Engineer: The site on this bacterial SMI1/KNR4 family protein mixes hydrophobic side chains with acidic ones and exposed backbone. How does a nanobody cover the greasy parts while satisfying the polar groups beside them?

The target is: MIPTYWRNFITVNDIIGCDFEVSEEDDLSQLGADMRIMSIEQCISEATECYPGIVALKEGYVPVAMCLAGSGDYYYIKTTEGENGSLYRVYHDAVDGNHIASSGIEKVLNRYVSLL

The starting nanobody, numbered sequentially rather than by an antibody scheme, is: QVQLQESGGGLVQAGGSLRLSCAASGNTSSIYIMGWYRQAPGKERELVASININRIKLYADSVKGRFTISRDNAKNTVYLQMNSLKPEDTAVYYCAAAVTPEGGPFPRNPSAMPYWGQGTQVTVSS

Predicted structure:
């Protein structure tokens, strides 16, 4: 569910609970991102107990950071992209039936490792 | 090698502001991340804020919303704007830098930072 490469990334770097800020200029979606890295337990809870996480998981998106702006638009990785994958924003209201609407996902960083 | 020089520390009353500067010299093109740490008497040195070459910023929870880190690439200088200062912010503030490749050890652990400045005292009176 939560890939080993992500688990290693957050534990080796000791970033669980750390707050990262991506400016509007550097966020590919141009909204700016203000996030806190979630623990594995939090990621699992968000993916299995919350929308849009429940639906996003079926499409290979797993939540990895909470939104600090209060919108509920959490940050995700796509597991099919692997260790060099992008960081995404998934809007809290992105679910369209059994799918995540294309307008409900935006790329924030080309590679999530750029946070470090 | 990289050399770091802090400036801007001093005495200020609670609620006041200070701006710290850290100028880097030497082989600065290899710097991947720079950050500010602080150490109060009897306490361990702790990360305050960092900024990497992608301009992604990290803040300690205790300073978020009050402190802002920024970088002037033309001057190889990193700044820490400290607003709404509290007596608890009293410490020696250190600039640090690393050339660690992307995805390497994160600067939350001070031992990951090979280059350090000499420190600048910040004192916030109540």
């Amino acid at each position: 569910m939560i890939p080993t490469y992500w688990r290693n990334f957050i534990t080796v770097n000791d970033i669980i609970g750390c707050d990262f800020e991506v400016s509007e200029e550097d966020d590919l979606s141009q909204l700016g991102a203000d996030m806190r890295i979630m623990s594995i337990e939090q990621c699992i809870s968000e993916a299995t107990e919350c929308y849009p996480g429940i639906v996003a998981l079926k499409e290979g998106y797993v939540p990895v950071a909470m939104c600090l702006a209060g919108s509920g638009d959490y940050y995700y990785i796509k597991t099919t992209e692997g260790e060099n994958g992008s960081l995404y924003r998934v809007y809290h209201d992105a679910v369209d039936g059994n799918h995540i609407a294309s307008s409900g996902i935006e790329k924030v960083l080309n590679r999530y490792v750029s946070l470090l | 090698q990289v050399q770091l020089q802090e400036s801007g520390g001093g005495l200020v009353q609670a609620g006041g502001s200070l701006r710290l500067s850290c100028a880097a010299s030497g082989n600065t093109s290899s710097i991947y991340i720079m950050g500010w740490y602080r150490q109060a008497p009897g306490k361990e040195r702790e990360l305050v804020a960092s900024i990497n070459i992608n301009r992604i910023k990290l803040y300690a929870d205790s300073v978020k919303g009050r402190f802002t880190i920024s970088r002037d690439n033309a001057k190889n200088t990193v700044y820490l704007q400290m607003n709404s200062l509290k007596p608890e912010d009293t410490a020696v503030y250190y600039c640090a830098a690393a050339v660690t490749p992307e995805g390497g050890p994160f600067p939350r652990n001070p031992s990951a930072m090979p280059y350090w400045g000499q420190g600048t005292q910040v004192t916030v009176s109540s």

Analyst: All structures and binding effects here are computed predictions, not measurements. Each trial is compared with the incumbent, the best design so far.

Engineer: Binder I56, in CDR2, nestles against target V22, L109, S114 and L115. Is I56->L an improvement or a regression?

Analyst: A predicted regression, with no reliable placement on the target. Leucine is equally hydrophobic but branches differently, so shape probably matters here.

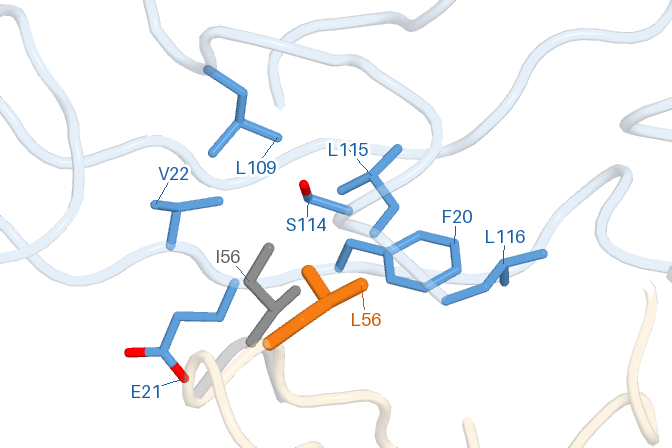
I56->L overlaid on the earlier pose near target V22, L109 and L115, with the old side chain gray, the new one orange and target residues blue. The close-ups each come from a single predicted structure, whose polar contacts are dashed; the text counts only contacts that most of the models share.

Engineer: Binder N54, also in CDR2, only grazes target D26 and S114. Could N54->R boost affinity?

Analyst: No, it is predicted to reduce it, and the binding mode becomes uncertain. Despite the nearby acid, arginine may be too bulky.

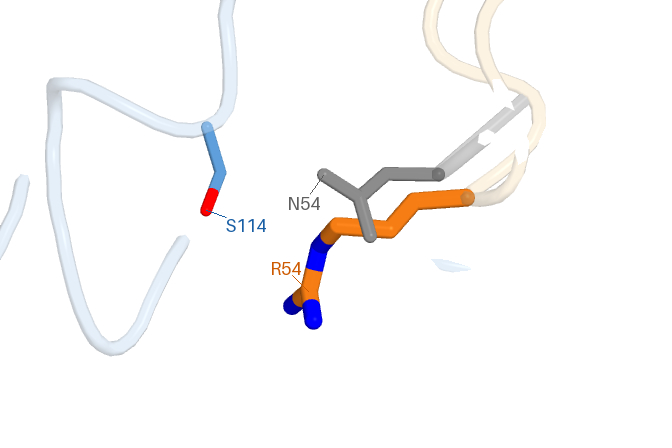
N54->R beside target S114.

Engineer: Binder N52 in CDR2 hydrogen-bonds to the backbone of target S114, L115 and L116, and rests against L116. Is N52->I neutral?

Analyst: No, it is strongly detrimental in the prediction, leaving no dependable pose. Isoleucine's side chain cannot hydrogen-bond, which probably strands those backbone groups.

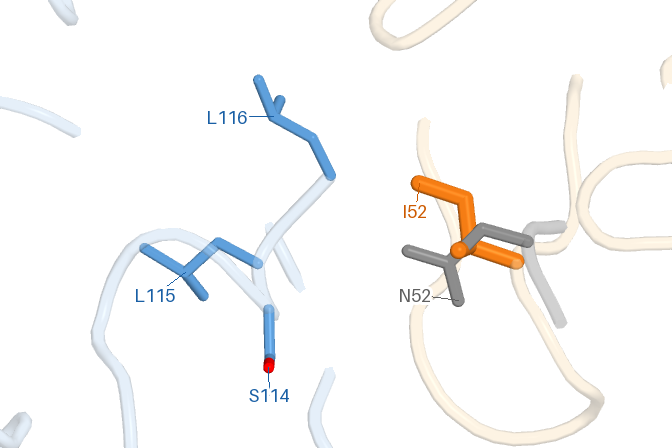
N52->I with target S114, L115 and L116.

Engineer: Binder Y59 in CDR2 brushes target D19 and E21. Does Y59->D improve binding or set it back?

Analyst: Neither; predicted binding is about on par, and the incumbent stays. D59 makes a backbone hydrogen bond with target D19 but puts negative charge near E21, and the effects may cancel.

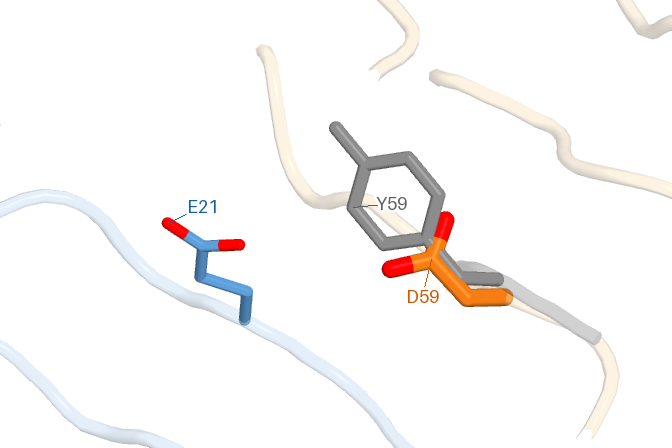
Y59->D near target E21.

Engineer: Binder L58 in CDR2 lies against target C18 and F20. Could L58->G strengthen binding?

Analyst: No, the model expects weaker binding and finds no trustworthy pose. Glycine removes the hydrophobic contact and may loosen the backbone.

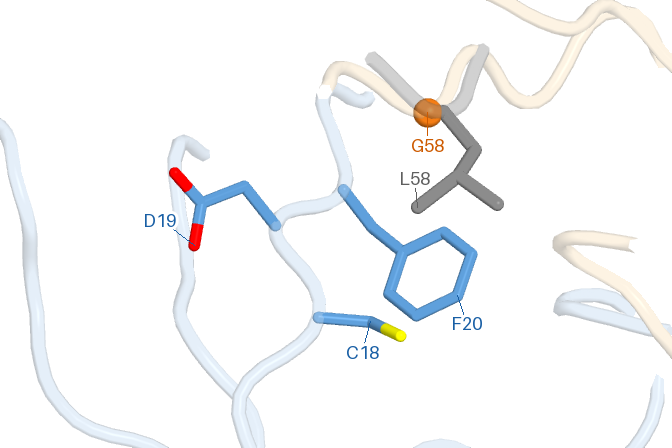
L58->G with target C18, D19 and F20.

Engineer: Back at binder I56, among target V22, L109, S114 and L115, is I56->M neutral?

Analyst: No, it is predicted to be detrimental, with an uncertain pose. Since leucine also loses, this patch seems to prefer isoleucine's compact, beta-branched shape.

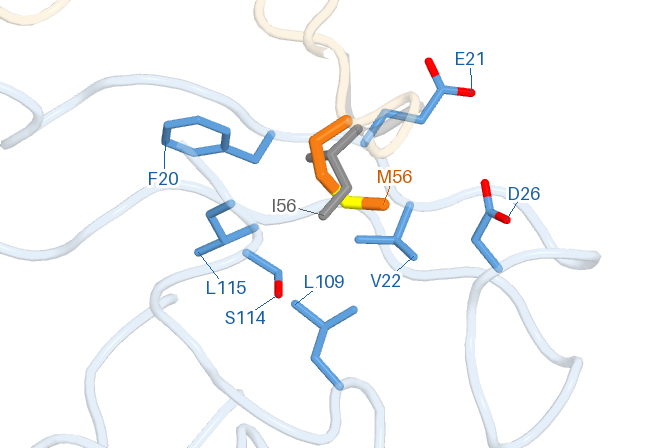
I56->M among target V22, L109, S114 and L115.

Engineer: Binder K57 in CDR2 touches target E21, and their backbones hydrogen-bond. Is K57->N a step forward or back?

Analyst: Back, by prediction, and the complex cannot be placed confidently. Asparagine could keep the backbone bond, so lysine's length or positive charge may be what suits this acidic edge.

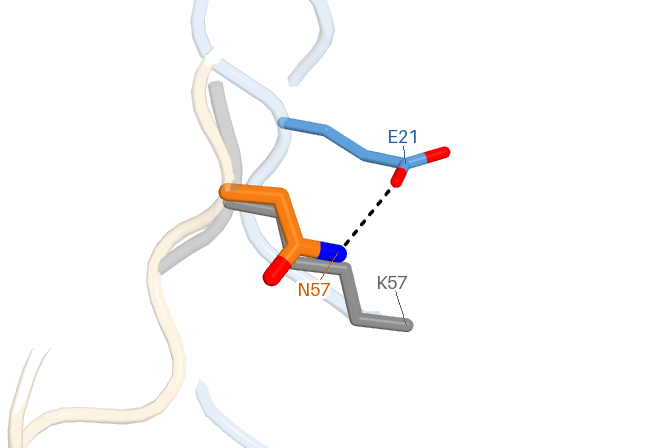
K57->N beside target E21.

Engineer: Binder L58 contacts target C18 and F20, while R108 in CDR3 contacts C18 and hydrogen-bonds to the D14 backbone. Could L58->A with R108->L boost affinity?

Analyst: Yes, predicted binding improves, making this the incumbent. A58 still touches target F20, and L108 meets F20 and L116. Binder N54 gains a hydrogen bond to the S114 backbone, while F106 loses its packing with target N13. The pair plausibly covers the hydrophobic patch better, but neither substitution can be credited alone.

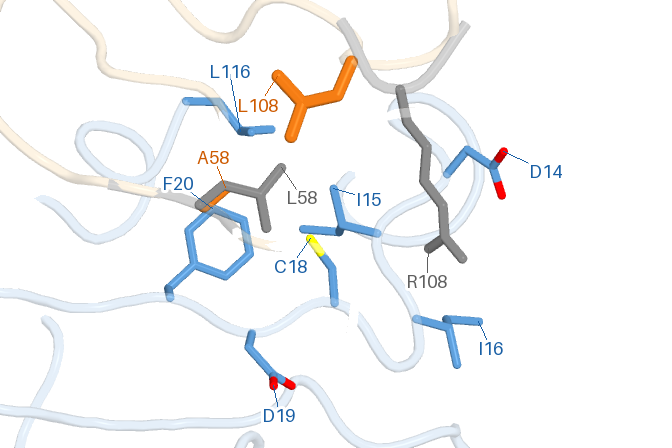
L58->A and R108->L with target D14, I15, C18, F20 and L116.

Engineer: Binder Y32 in CDR1 leans on target L116 and hydrogen-bonds to its backbone. Is Y32->H neutral?

Analyst: No, it is predicted to be beneficial and joins the incumbent. H32 keeps both interactions, so the contacts do not explain the gain.

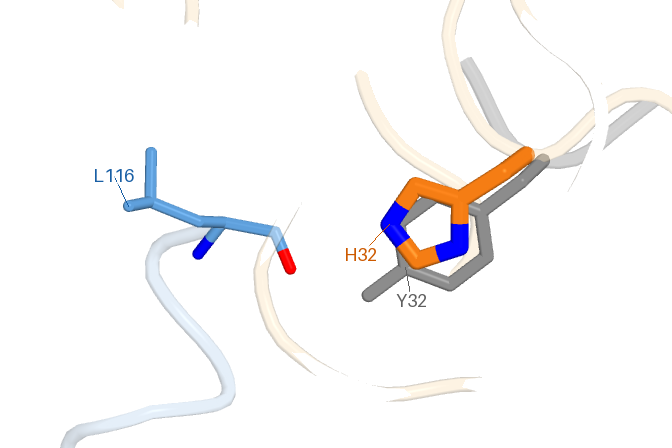
Y32->H beside target L116.

Engineer: Binder N52 now hydrogen-bonds to the backbone of target S114 and L115. Is N52->W an improvement or a regression?

Analyst: A large predicted regression, without a credible pose. Like isoleucine, tryptophan probably cannot reproduce the small amide's bonding geometry, and it adds considerable bulk.

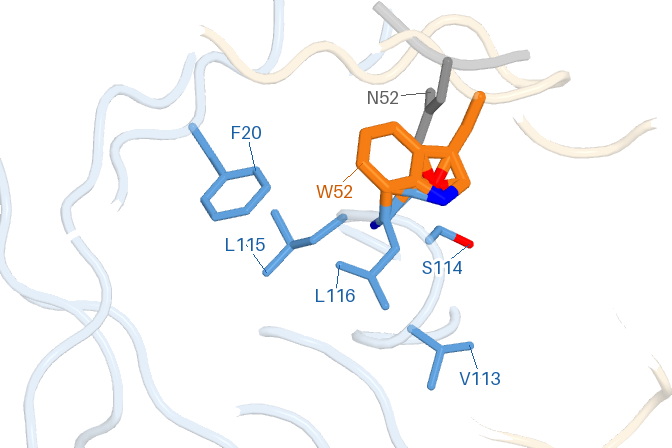
N52->W with target F20, S114, L115 and L116.

Engineer: Binder F106 in CDR3 now only skims target N13 and L116. Could F106->V raise affinity?

Analyst: Yes, the prediction says so, and V106 is carried forward. It skims the same residues, leaving the reason unclear.

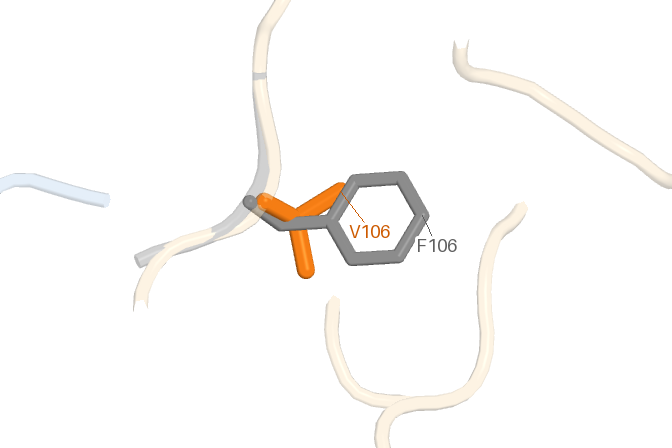
F106->V, with no target residue near enough to be drawn.

Engineer: Binder R55 in CDR2 forms a salt bridge with target D26. Is R55->G neutral?

Analyst: No, it is detrimental to predicted binding. G55 makes only glancing contact with target E21 and D26, so the lost charge pairing is the likely cost.

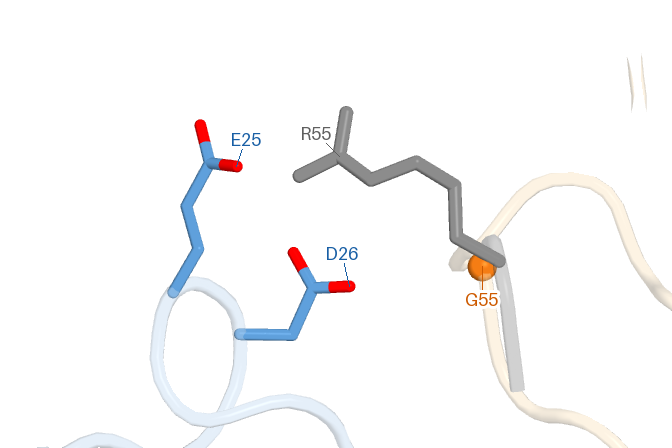
R55->G near target E25 and D26.

Engineer: Binder P107 in CDR3 sits against target N13. Does P107->L help or hurt?

Analyst: It is predicted to hurt. L107 reaches target V12 as well as N13, binder N52 regains its L116 contacts, and framework K64 pairs with target D19. But binder P105 comes off L116, and L108 off F20. Proline may hold CDR3 in shape for that packing.

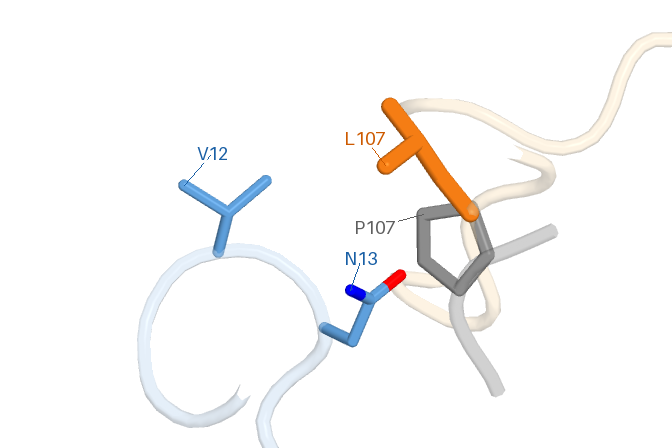
P107->L with target V12 and N13.

Engineer: With binder R55 bridging to target D26 and P107 against N13, could R55->G and P107->L together boost binding?

Analyst: No, predicted binding falls sharply. The salt bridge goes, and L107 rests on target V12. Binder N52 and K64 make the same gains, but H32 and P105 lose their packing with target L116, and L108 with I15. Each substitution loses alone, and the costs appear to accumulate.

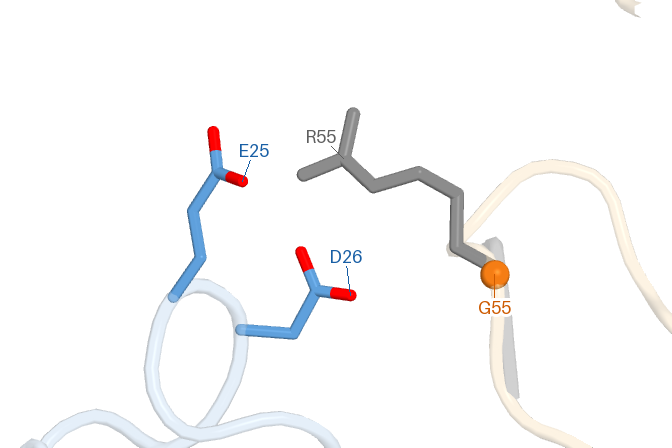
R55->G, from the paired substitution, near target E25 and D26.

Engineer: In CDR3, binder P105 contacts target L116, and L108 contacts I15, F20 and L116. Is P105->E with L108->I neutral?

Analyst: No, the pair is predicted to be detrimental. E105 touches target F9 instead, I108 keeps I15 and L116 but misses F20, and binder P107 slips off N13. Thinner hydrophobic coverage may be responsible, though the blame cannot be divided.

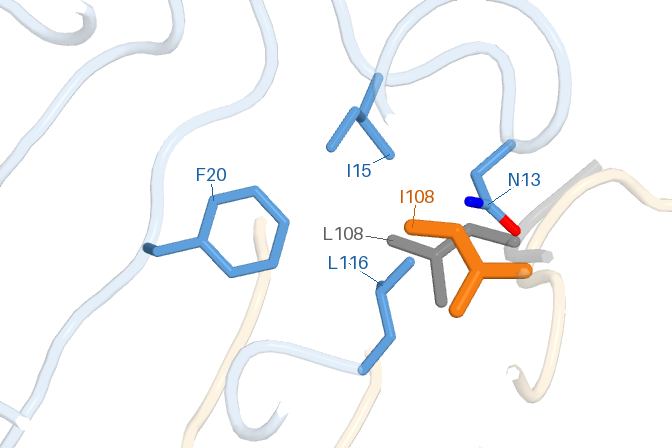
L108->I with target N13, I15, F20 and L116.

Engineer: Which design comes out best overall?

Analyst: The one carrying Y32->H, L58->A, F106->V and R108->L. Its predicted binding is far better than the start's, and its modelled interface is confident.

Its sequence is: QVQLQESGGGLVQAGGSLRLSCAASGNTSSIHIMGWYRQAPGKERELVASININRIKAYADSVKGRFTISRDNAKNTVYLQMNSLKPEDTAVYYCAAAVTPEGGPVPLNPSAMPYWGQGTQVTVSS

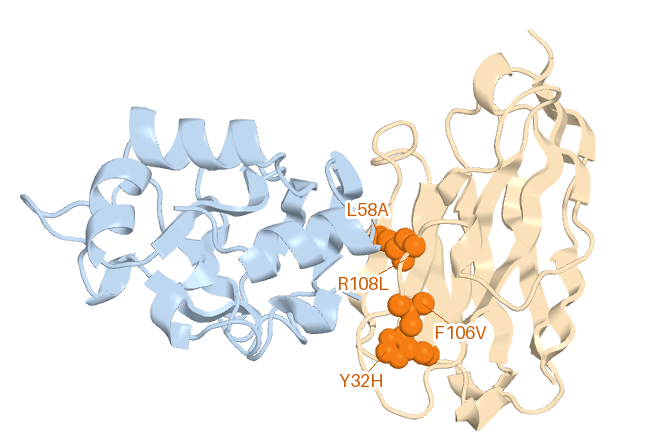
The final complex, with the target pale blue, the binder pale orange and side chains that differ from the start as orange spheres.

Engineer: So what does this target want from a binder?

Analyst: The predictions favor small polar groups against the backbone of target S114 to L116, supplied by binder N52, N54 and H32. They favor closely fitted hydrophobic side chains next door: I56 against target V22, L109 and L115, and the A58 and L108 pairing over F20, with L108 also reaching I15 and L116.

Along the acidic edge, they favor binder R55 facing target D26, K57 beside E21, and K64 bridging to E21 and D34, while the backbones of K57 and Y59 bond to the target's strand. In CDR3, they favor keeping the prolines, most clearly P107, and valine over phenylalanine at 106. They disfavor large or hydrophobic replacements at 52, arginine at 54, leucine or methionine at 56, asparagine at 57, and glycine at 55 or 58.